# A nanobody against the helical face of a tRNA methyltransferase

The nanobody covered a helical surface of bacterial tRNA (guanosine(18)-2'-O)-methyltransferase, where stretches from both ends of the chain formed a hydrophobic patch bordered by acidic side chains. All structures, and all judgments of whether binding rose, fell or held, were computed rather than measured.

Target sequence: MDNKFIIDNLSPMVSENRLETFINVLNNRTYYITVVLEDLFQSHNASAVLRSCDCFGIQNVHVIENTYQFKENPDVSLGSSQWLTKFKYNSSENNSIKAIENLRKQGYRIVATTPHTNDVNLNDLDLEKGKIALFFGAELPGLSQTVLEQADEFVKIPMYGFTESFNISVSAAICLYDIVNRLKNSNIKWQLSELEKEELLAKWLKVSVRESEKILKLLKVRNS

Starting nanobody: DVQLQESGGGLVQAGGSLRLSCAASGSISLFLAIGWWRQAPGKEREFVARIFGAMETRLADSVKGRFTISIDSAENTLALQMNRLKPEDTAVYYCFARRFRKYWGQGTQVTVSS

The two are predicted to dock like this:
Amino acid sequence: MDNKFIIDNLSPMVSENRLETFINVLNNRTYYITVVLEDLFQSHNASAVLRSCDCFGIQNVHVIENTYQFKENPDVSLGSSQWLTKFKYNSSENNSIKAIENLRKQGYRIVATTPHTNDVNLNDLDLEKGKIALFFGAELPGLSQTVLEQADEFVKIPMYGFTESFNISVSAAICLYDIVNRLKNSNIKWQLSELEKEELLAKWLKVSVRESEKILKLLKVRNS
Amino acid sequence: DVQLQESGGGLVQAGGSLRLSCAASGSISLFLAIGWWRQAPGKEREFVARIFGAMETRLADSVKGRFTISIDSAENTLALQMNRLKPEDTAVYYCFARRFRKYWGQGTQVTVSS
């Protein structure tokens, strides 16, 4: 179904304030950064990361399920995940390889978050080298050996205390805050194209309007 | 980038009529909303009329029954038919469009003499 048809017929069914909010959020969304979650097993961590993605304007989230199924906790995400685009990898022998291959095909650098001493400090990560797929691993074991062997770059959050790691949801929020702020203050073209905005607006309208698929079917038949 | 150009303003006696037109550089059908705002001397810009989505029109209470907003798809123009004009309608009238950005025309002066 054509995105213009969806937008033209569903836009009048939301308030002007709602539509203005959609447009403002759209103008702050990006595909330049994407987040990849490998085998997160605690639902509160998973949901907190999704909430951070929404807040910082990261539209696409990739979820790798080698050992654990990704489960959301609605009390933590508070509906934020309904606006995000999620890709799940759970049907291959090595889902991490499949995700990496897909992301590289789309032009993403594979950036692993690790607490290793020799990693690049987060604030020194060069955003101008191209699009970033930022990988976060499971709570205790971290990223798999597969991801560590395939990564193009390794980044750490510098820490100066006795504790040498953050909770994964905190790590994600810190990373996204730094990267998105630097991205918005750069010359990098991080904004969505007009076609990308149309596509996403149509999706959000279908989510927001009750019975939208039935309404669109009826209108398509009447106009045919 | 979208450009909007108003025409049809001028001087008219109270009780008279004017028709404003707004030409758009891109297809009018692509806007989420298109309409008219006005600004009287010393006052803030105020809403007059708009078309929202496919068919929803809305007019400010002060102009209901006197003004009509329409789109001419063949000419790719937005029109505002203004009837029974009052001195209070004197203002610069701006064409307004909304896609993912807000677009404003340069404005056209409407003066209603008593």

Residues were numbered sequentially along each chain, without an antibody scheme. Initially, Leu32 of the nanobody's CDR1 loop lay against the target's Leu19, Ile23 and Leu201, while CDR2 covered the target from Asp8 to Leu19. In CDR3, Arg98 and Arg99 paired with target glutamates, and Phe100 touched both stretches.

## The hydrophobic patch and its acidic border

Step 1 put glutamine in place of Leu30, valine in place of Leu32 and proline in place of Gly53. The variant was expected to be a much weaker binder than the start, and could not be placed reliably. Shortening Leu32 may have loosened its packing, or proline may have strained CDR2, but the mutations were not separated.

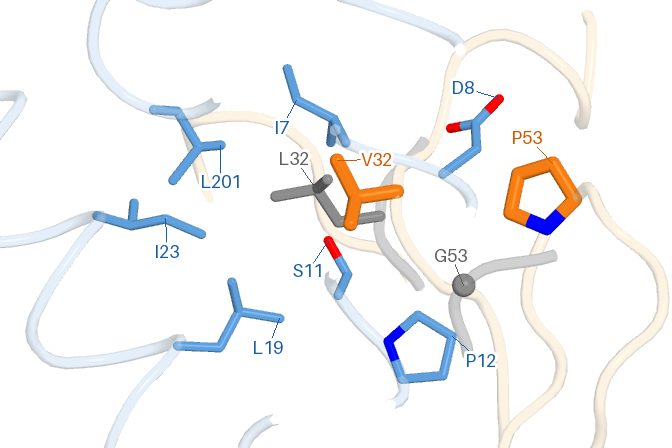
Valine at 32 and proline at 53 near target Asp8, Pro12 and Ile23, with old side chains gray, new ones orange and target residues blue. Dashes in these pictures mark polar contacts in a single prediction; the discussion ignores those that don't recur across predictions.

With lysine in place of each of Arg50, Arg99 and Phe100, step 2 was predicted to bind far more weakly. No dependable pose emerged. Lysine kept the arginines' charge, but not the forked groups that had met target Glu16, Glu194 and Glu198, and it was probably a poor substitute for the ring against target Leu26 and Leu201.

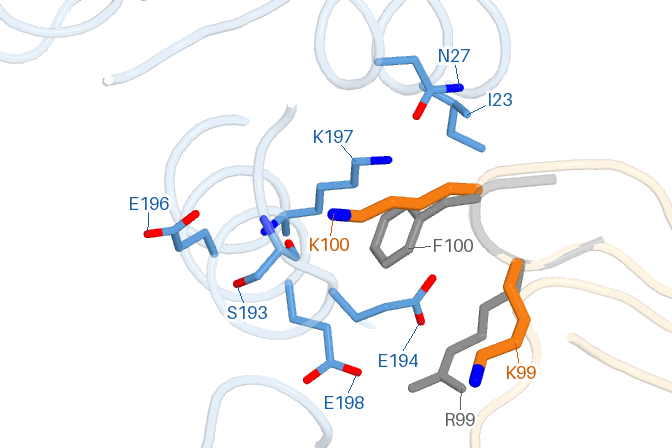
Lysines at 99 and 100, overlaid on the earlier pose, near target Glu194, Lys197 and Glu198.

Step 3 combined glutamate in place of Arg50, phenylalanine in place of Gly53 and lysine in place of Arg99. A much weaker binder was expected. Its position was uncertain, though turning the partner of target Glu16 into another acid plausibly replaced attraction with repulsion.

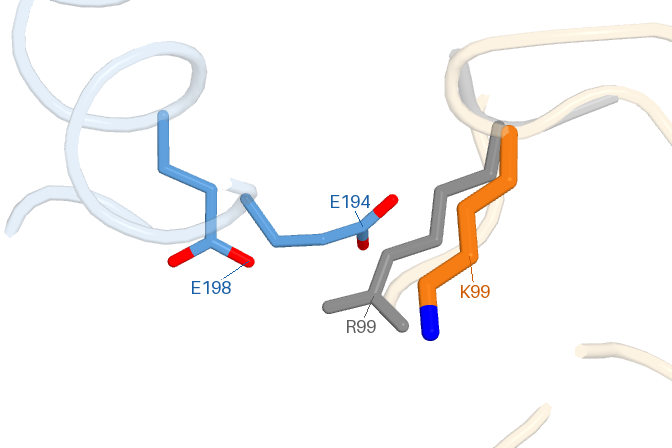
Lysine at 99, overlaid on the earlier pose, beside target Glu194 and Glu198.

Tyrosine in place of Arg99, alone in step 4, gave a weaker predicted binder with no reliable placement. A neutral ring could not reproduce the salt bridges to target Glu194 and Glu198, suggesting that positive charge mattered here.

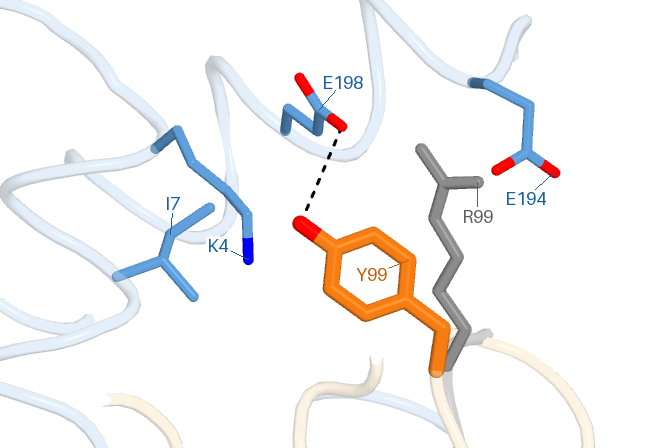
Tyrosine at 99 with target Lys4, Ile7, Glu194 and Glu198.

Step 5 put serine in place of Leu32 and was expected to weaken binding greatly. The pose was unresolved, but a small polar side chain presumably left target Leu19, Ile23 and Leu201 poorly covered. The start remained the running best.

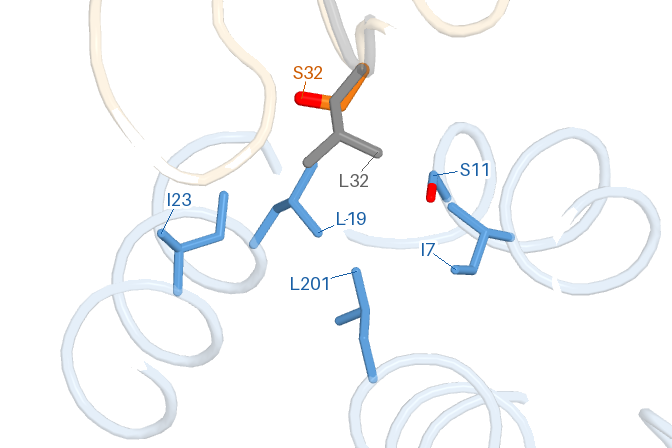
Serine at 32, overlaid on the earlier pose, near target Leu19, Ile23 and Leu201.

## Around target Pro12 and Glu16

Leucine in place of Phe52, in step 6, was expected to make a stronger binder, and this became the running best. Phenylalanine had rested on target Pro12, Glu16 and Leu19, whereas leucine kept only Pro12. Its aliphatic side chain suited the nonpolar proline ring, but the contacts alone did not explain the gain.

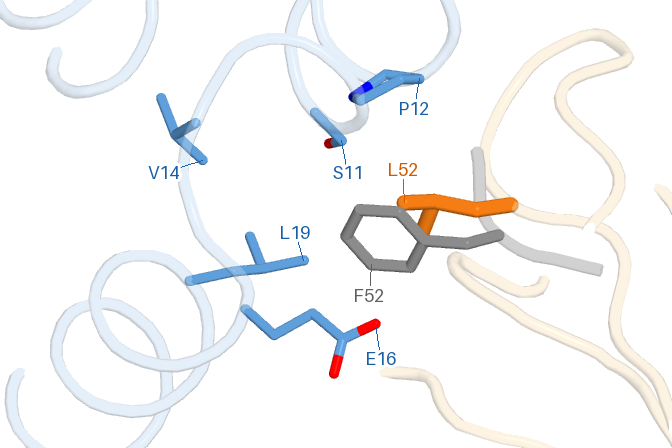
Leucine at 52 among target Pro12, Glu16 and Leu19.

Step 7 tried tyrosine in place of Leu52, and predicted binding fell. The side chain's packing moved from target Pro12 to Glu16, perhaps a poor exchange in this setting.

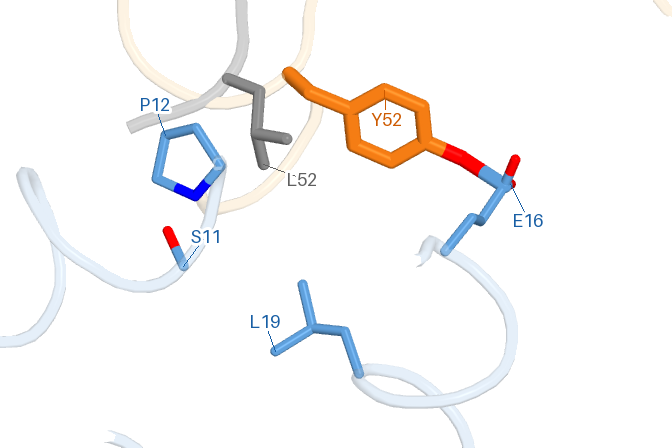
Tyrosine at 52 with target Ser11, Pro12, Glu16 and Leu19.

Step 8 introduced tyrosine in place of Arg50, alanine in place of Gly53 and arginine in place of Ala54. This was expected to be a weaker binder. Ala53 packed against target Asp8 and Pro12, and Arg54 hydrogen-bonded to target Asn9. However, position 50 lost its salt bridge to target Glu16, and the nanobody's Leu52 and Glu56 left Pro12, losses that apparently outweighed the gains.

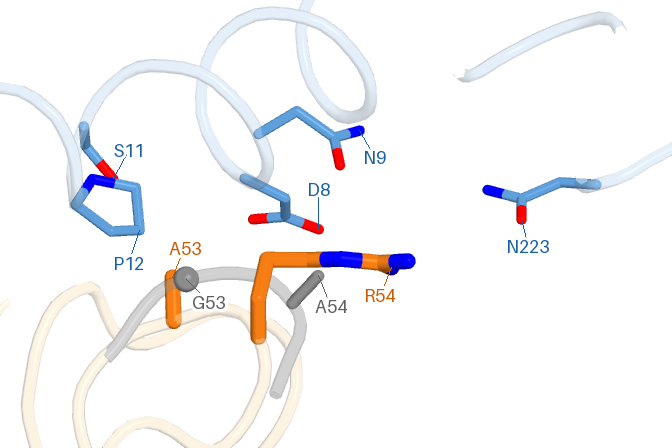
Alanine at 53 and arginine at 54 near target Asp8, Asn9 and Pro12.

Valine in place of Ser29, glycine in place of Arg50 and phenylalanine in place of Leu52 made step 9 a weaker binder in prediction. The nanobody sat differently, with neither Gly50 nor Phe52 holding a steady contact. Position 29 traded a backbone hydrogen bond to target Lys4 for packing against target Ile7 and Glu198.

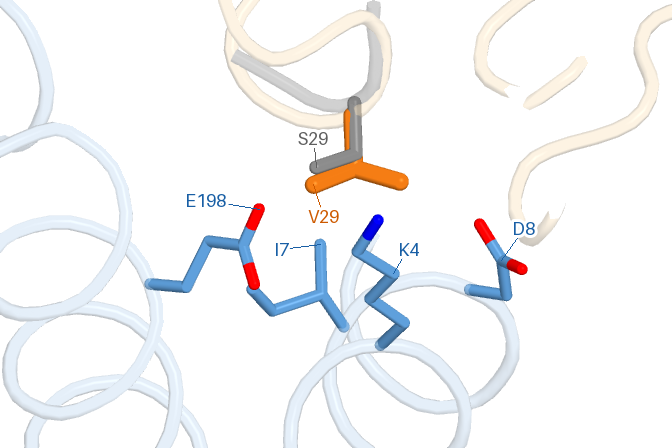
Valine at 29 near target Lys4, Ile7 and Glu198, with the old binder overlaid on the new pose.

Step 10 put isoleucine in place of Leu52, lysine in place of Arg98 and tryptophan in place of Lys102. Far weaker binding was expected, and no trustworthy pose was found. Arg98 had both paired with target Glu20 and lain against target Ile23, a double role that lysine may have filled poorly.

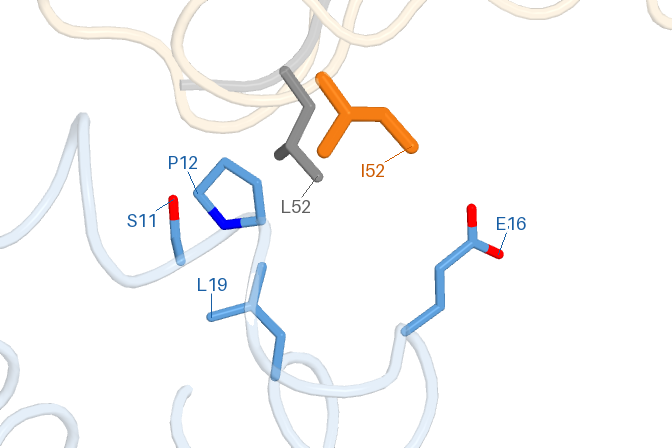
Isoleucine at 52 with target Pro12, Glu16 and Leu19.

In step 11, isoleucine in place of Leu52 alone left predicted binding about unchanged. Contact with target Pro12 survived, although the nanobody's Arg99 stopped packing against target Glu198. This pointed to position 98, 102 or both as the trouble in step 10. The running best kept leucine.

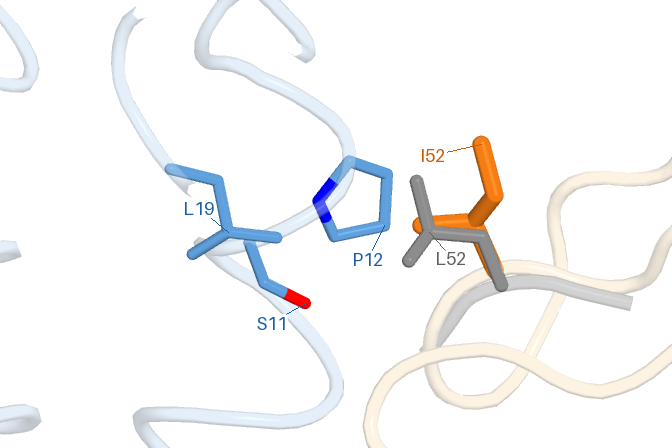
Isoleucine at 52 beside target Ser11, Pro12 and Leu19.

Step 12 brought arginine in place of Leu30, tyrosine in place of Leu52 and asparagine in place of Ala54. The design was expected to be a much stronger binder, and all three mutations were carried forward. Tyr52 now lay on target Pro12 while hydrogen-bonding to Glu16, Asn54 fitted against the target's polar Asp8 and Asn9, and Arg30 found no lasting partner.

Elsewhere, nanobody Arg58 exchanged its salt bridge with Glu16 for a hydrogen bond to the Pro12 backbone, and nanobody Lys102 paired with target Glu20. Since tyrosine alone had fared worse in step 7, its effect seemed to depend on its neighbours, and no single mutation could take the credit.

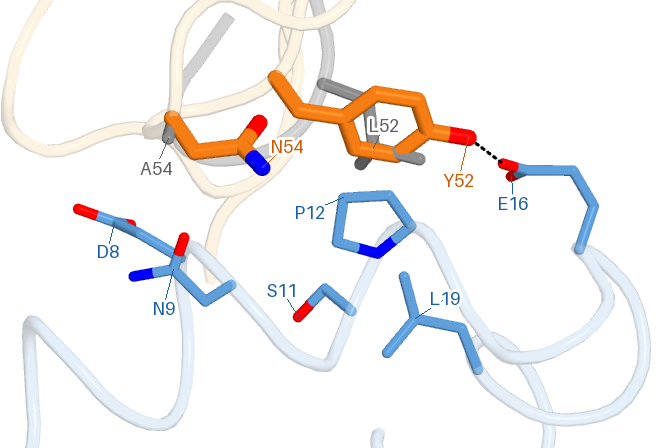
Tyrosine at 52 and asparagine at 54 near target Asp8, Asn9, Pro12 and Glu16.

## Along the target from Ser11 to Ile23

With tyrosine in place of Ala33, step 13 was expected to be a stronger binder and became the running best. Alanine had made no steady contact, whereas the larger ring reached target Leu19, probably burying more hydrophobic surface. Nanobody Tyr52 gained contact with target Ser11 but lost its hydrogen bond to Glu16, and nanobody Glu56 returned to Pro12.

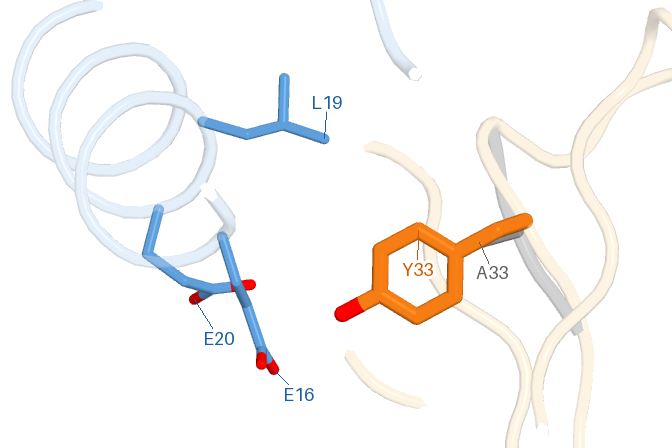
Tyrosine at 33 with target Glu16, Leu19 and Glu20.

Step 14 tried tyrosine in place of Ser29, alanine in place of Gly53 and asparagine in place of Arg98. Predicted binding dropped sharply. Short, neutral Asn98 lost the salt bridge to target Glu20 and only grazed Ile23, a likely contributor. Position 29 also let go of target Lys4, and nanobody Asn54 of target Asn9.

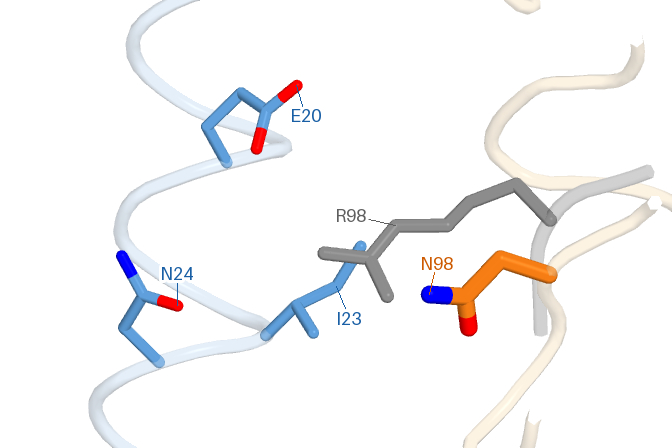
Asparagine at 98 near target Glu20, Ile23 and Asn24.

Asparagine in place of Ser29, lysine in place of Tyr33 and glutamine in place of Tyr52, in step 15, were expected to give a much weaker binder. New salt bridges joined Lys33 to target Glu16 and Arg30 to target Glu198. They apparently could not offset the packing lost at nanobody positions 33, 52, 54 and 56.

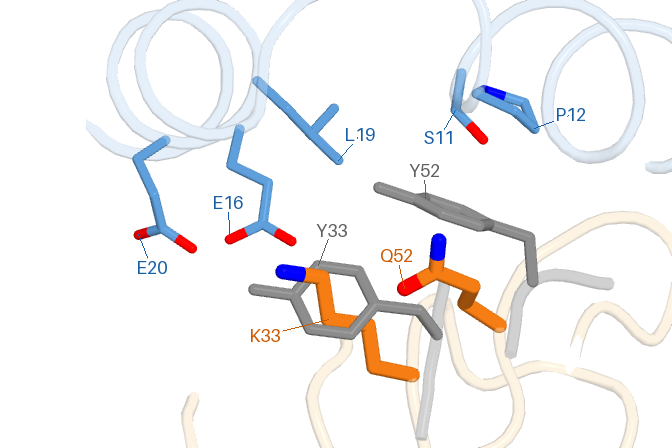
Lysine at 33 and glutamine at 52 among target Pro12, Glu16 and Leu19.

Step 16 put phenylalanine in place of Tyr52 and was expected to bind about equally well. Both rings rested on target Ser11 and Pro12, suggesting that the hydroxyl added little by this stage. Tyrosine was retained.

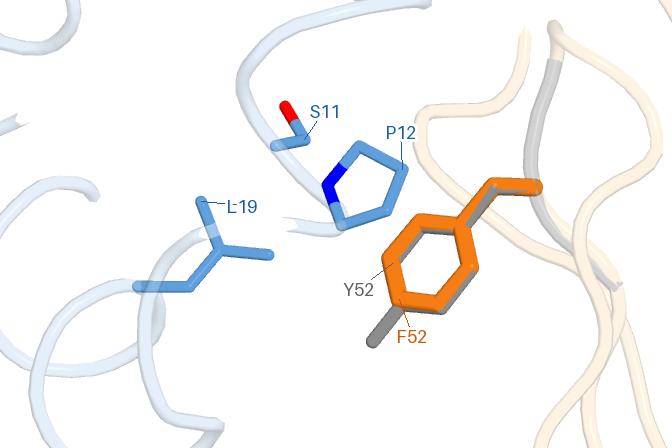
Phenylalanine at 52 beside target Ser11, Pro12 and Leu19.

## The whole interface

The overall best design came from step 13 and was expected to be a much stronger binder than the start. It carried Arg30, Tyr33, Tyr52 and Asn54, and its interface was modelled with confidence.

Final nanobody: DVQLQESGGGLVQAGGSLRLSCAASGSISRFLYIGWWRQAPGKEREFVARIYGNMETRLADSVKGRFTISIDSAENTLALQMNRLKPEDTAVYYCFARRFRKYWGQGTQVTVSS

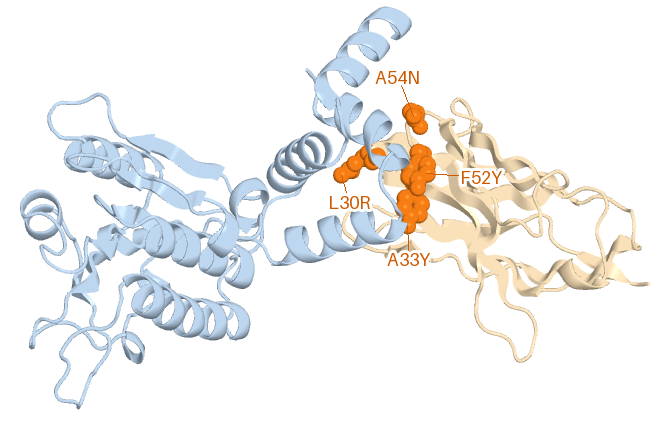
The final complex, with the target pale blue, the nanobody pale orange and side chains that differ from the start as orange spheres.

The predictions favored a binder with a hydrophobic centre: Leu32 against target Ile23 and Leu201, Tyr33 against target Leu19, and Phe100 between target Leu26 and Lys197. Position 52 did best when covering target Pro12, with an aliphatic or aromatic side chain according to its neighbours. Beside it, polar Asn54 met target Asp8 and Asn9.

Around that centre, the predictions favored arginines facing target acids: Arg50 for Glu16, Arg98 for Glu20, and Arg99 for Glu194 and Glu198. Support for positions 50, 54, 98 and 100 came only from combined mutations. The changes to avoid, on this evidence, were shrinking Leu32, removing those arginines, and trading nonpolar packing for polar side chains, even when new salt bridges formed.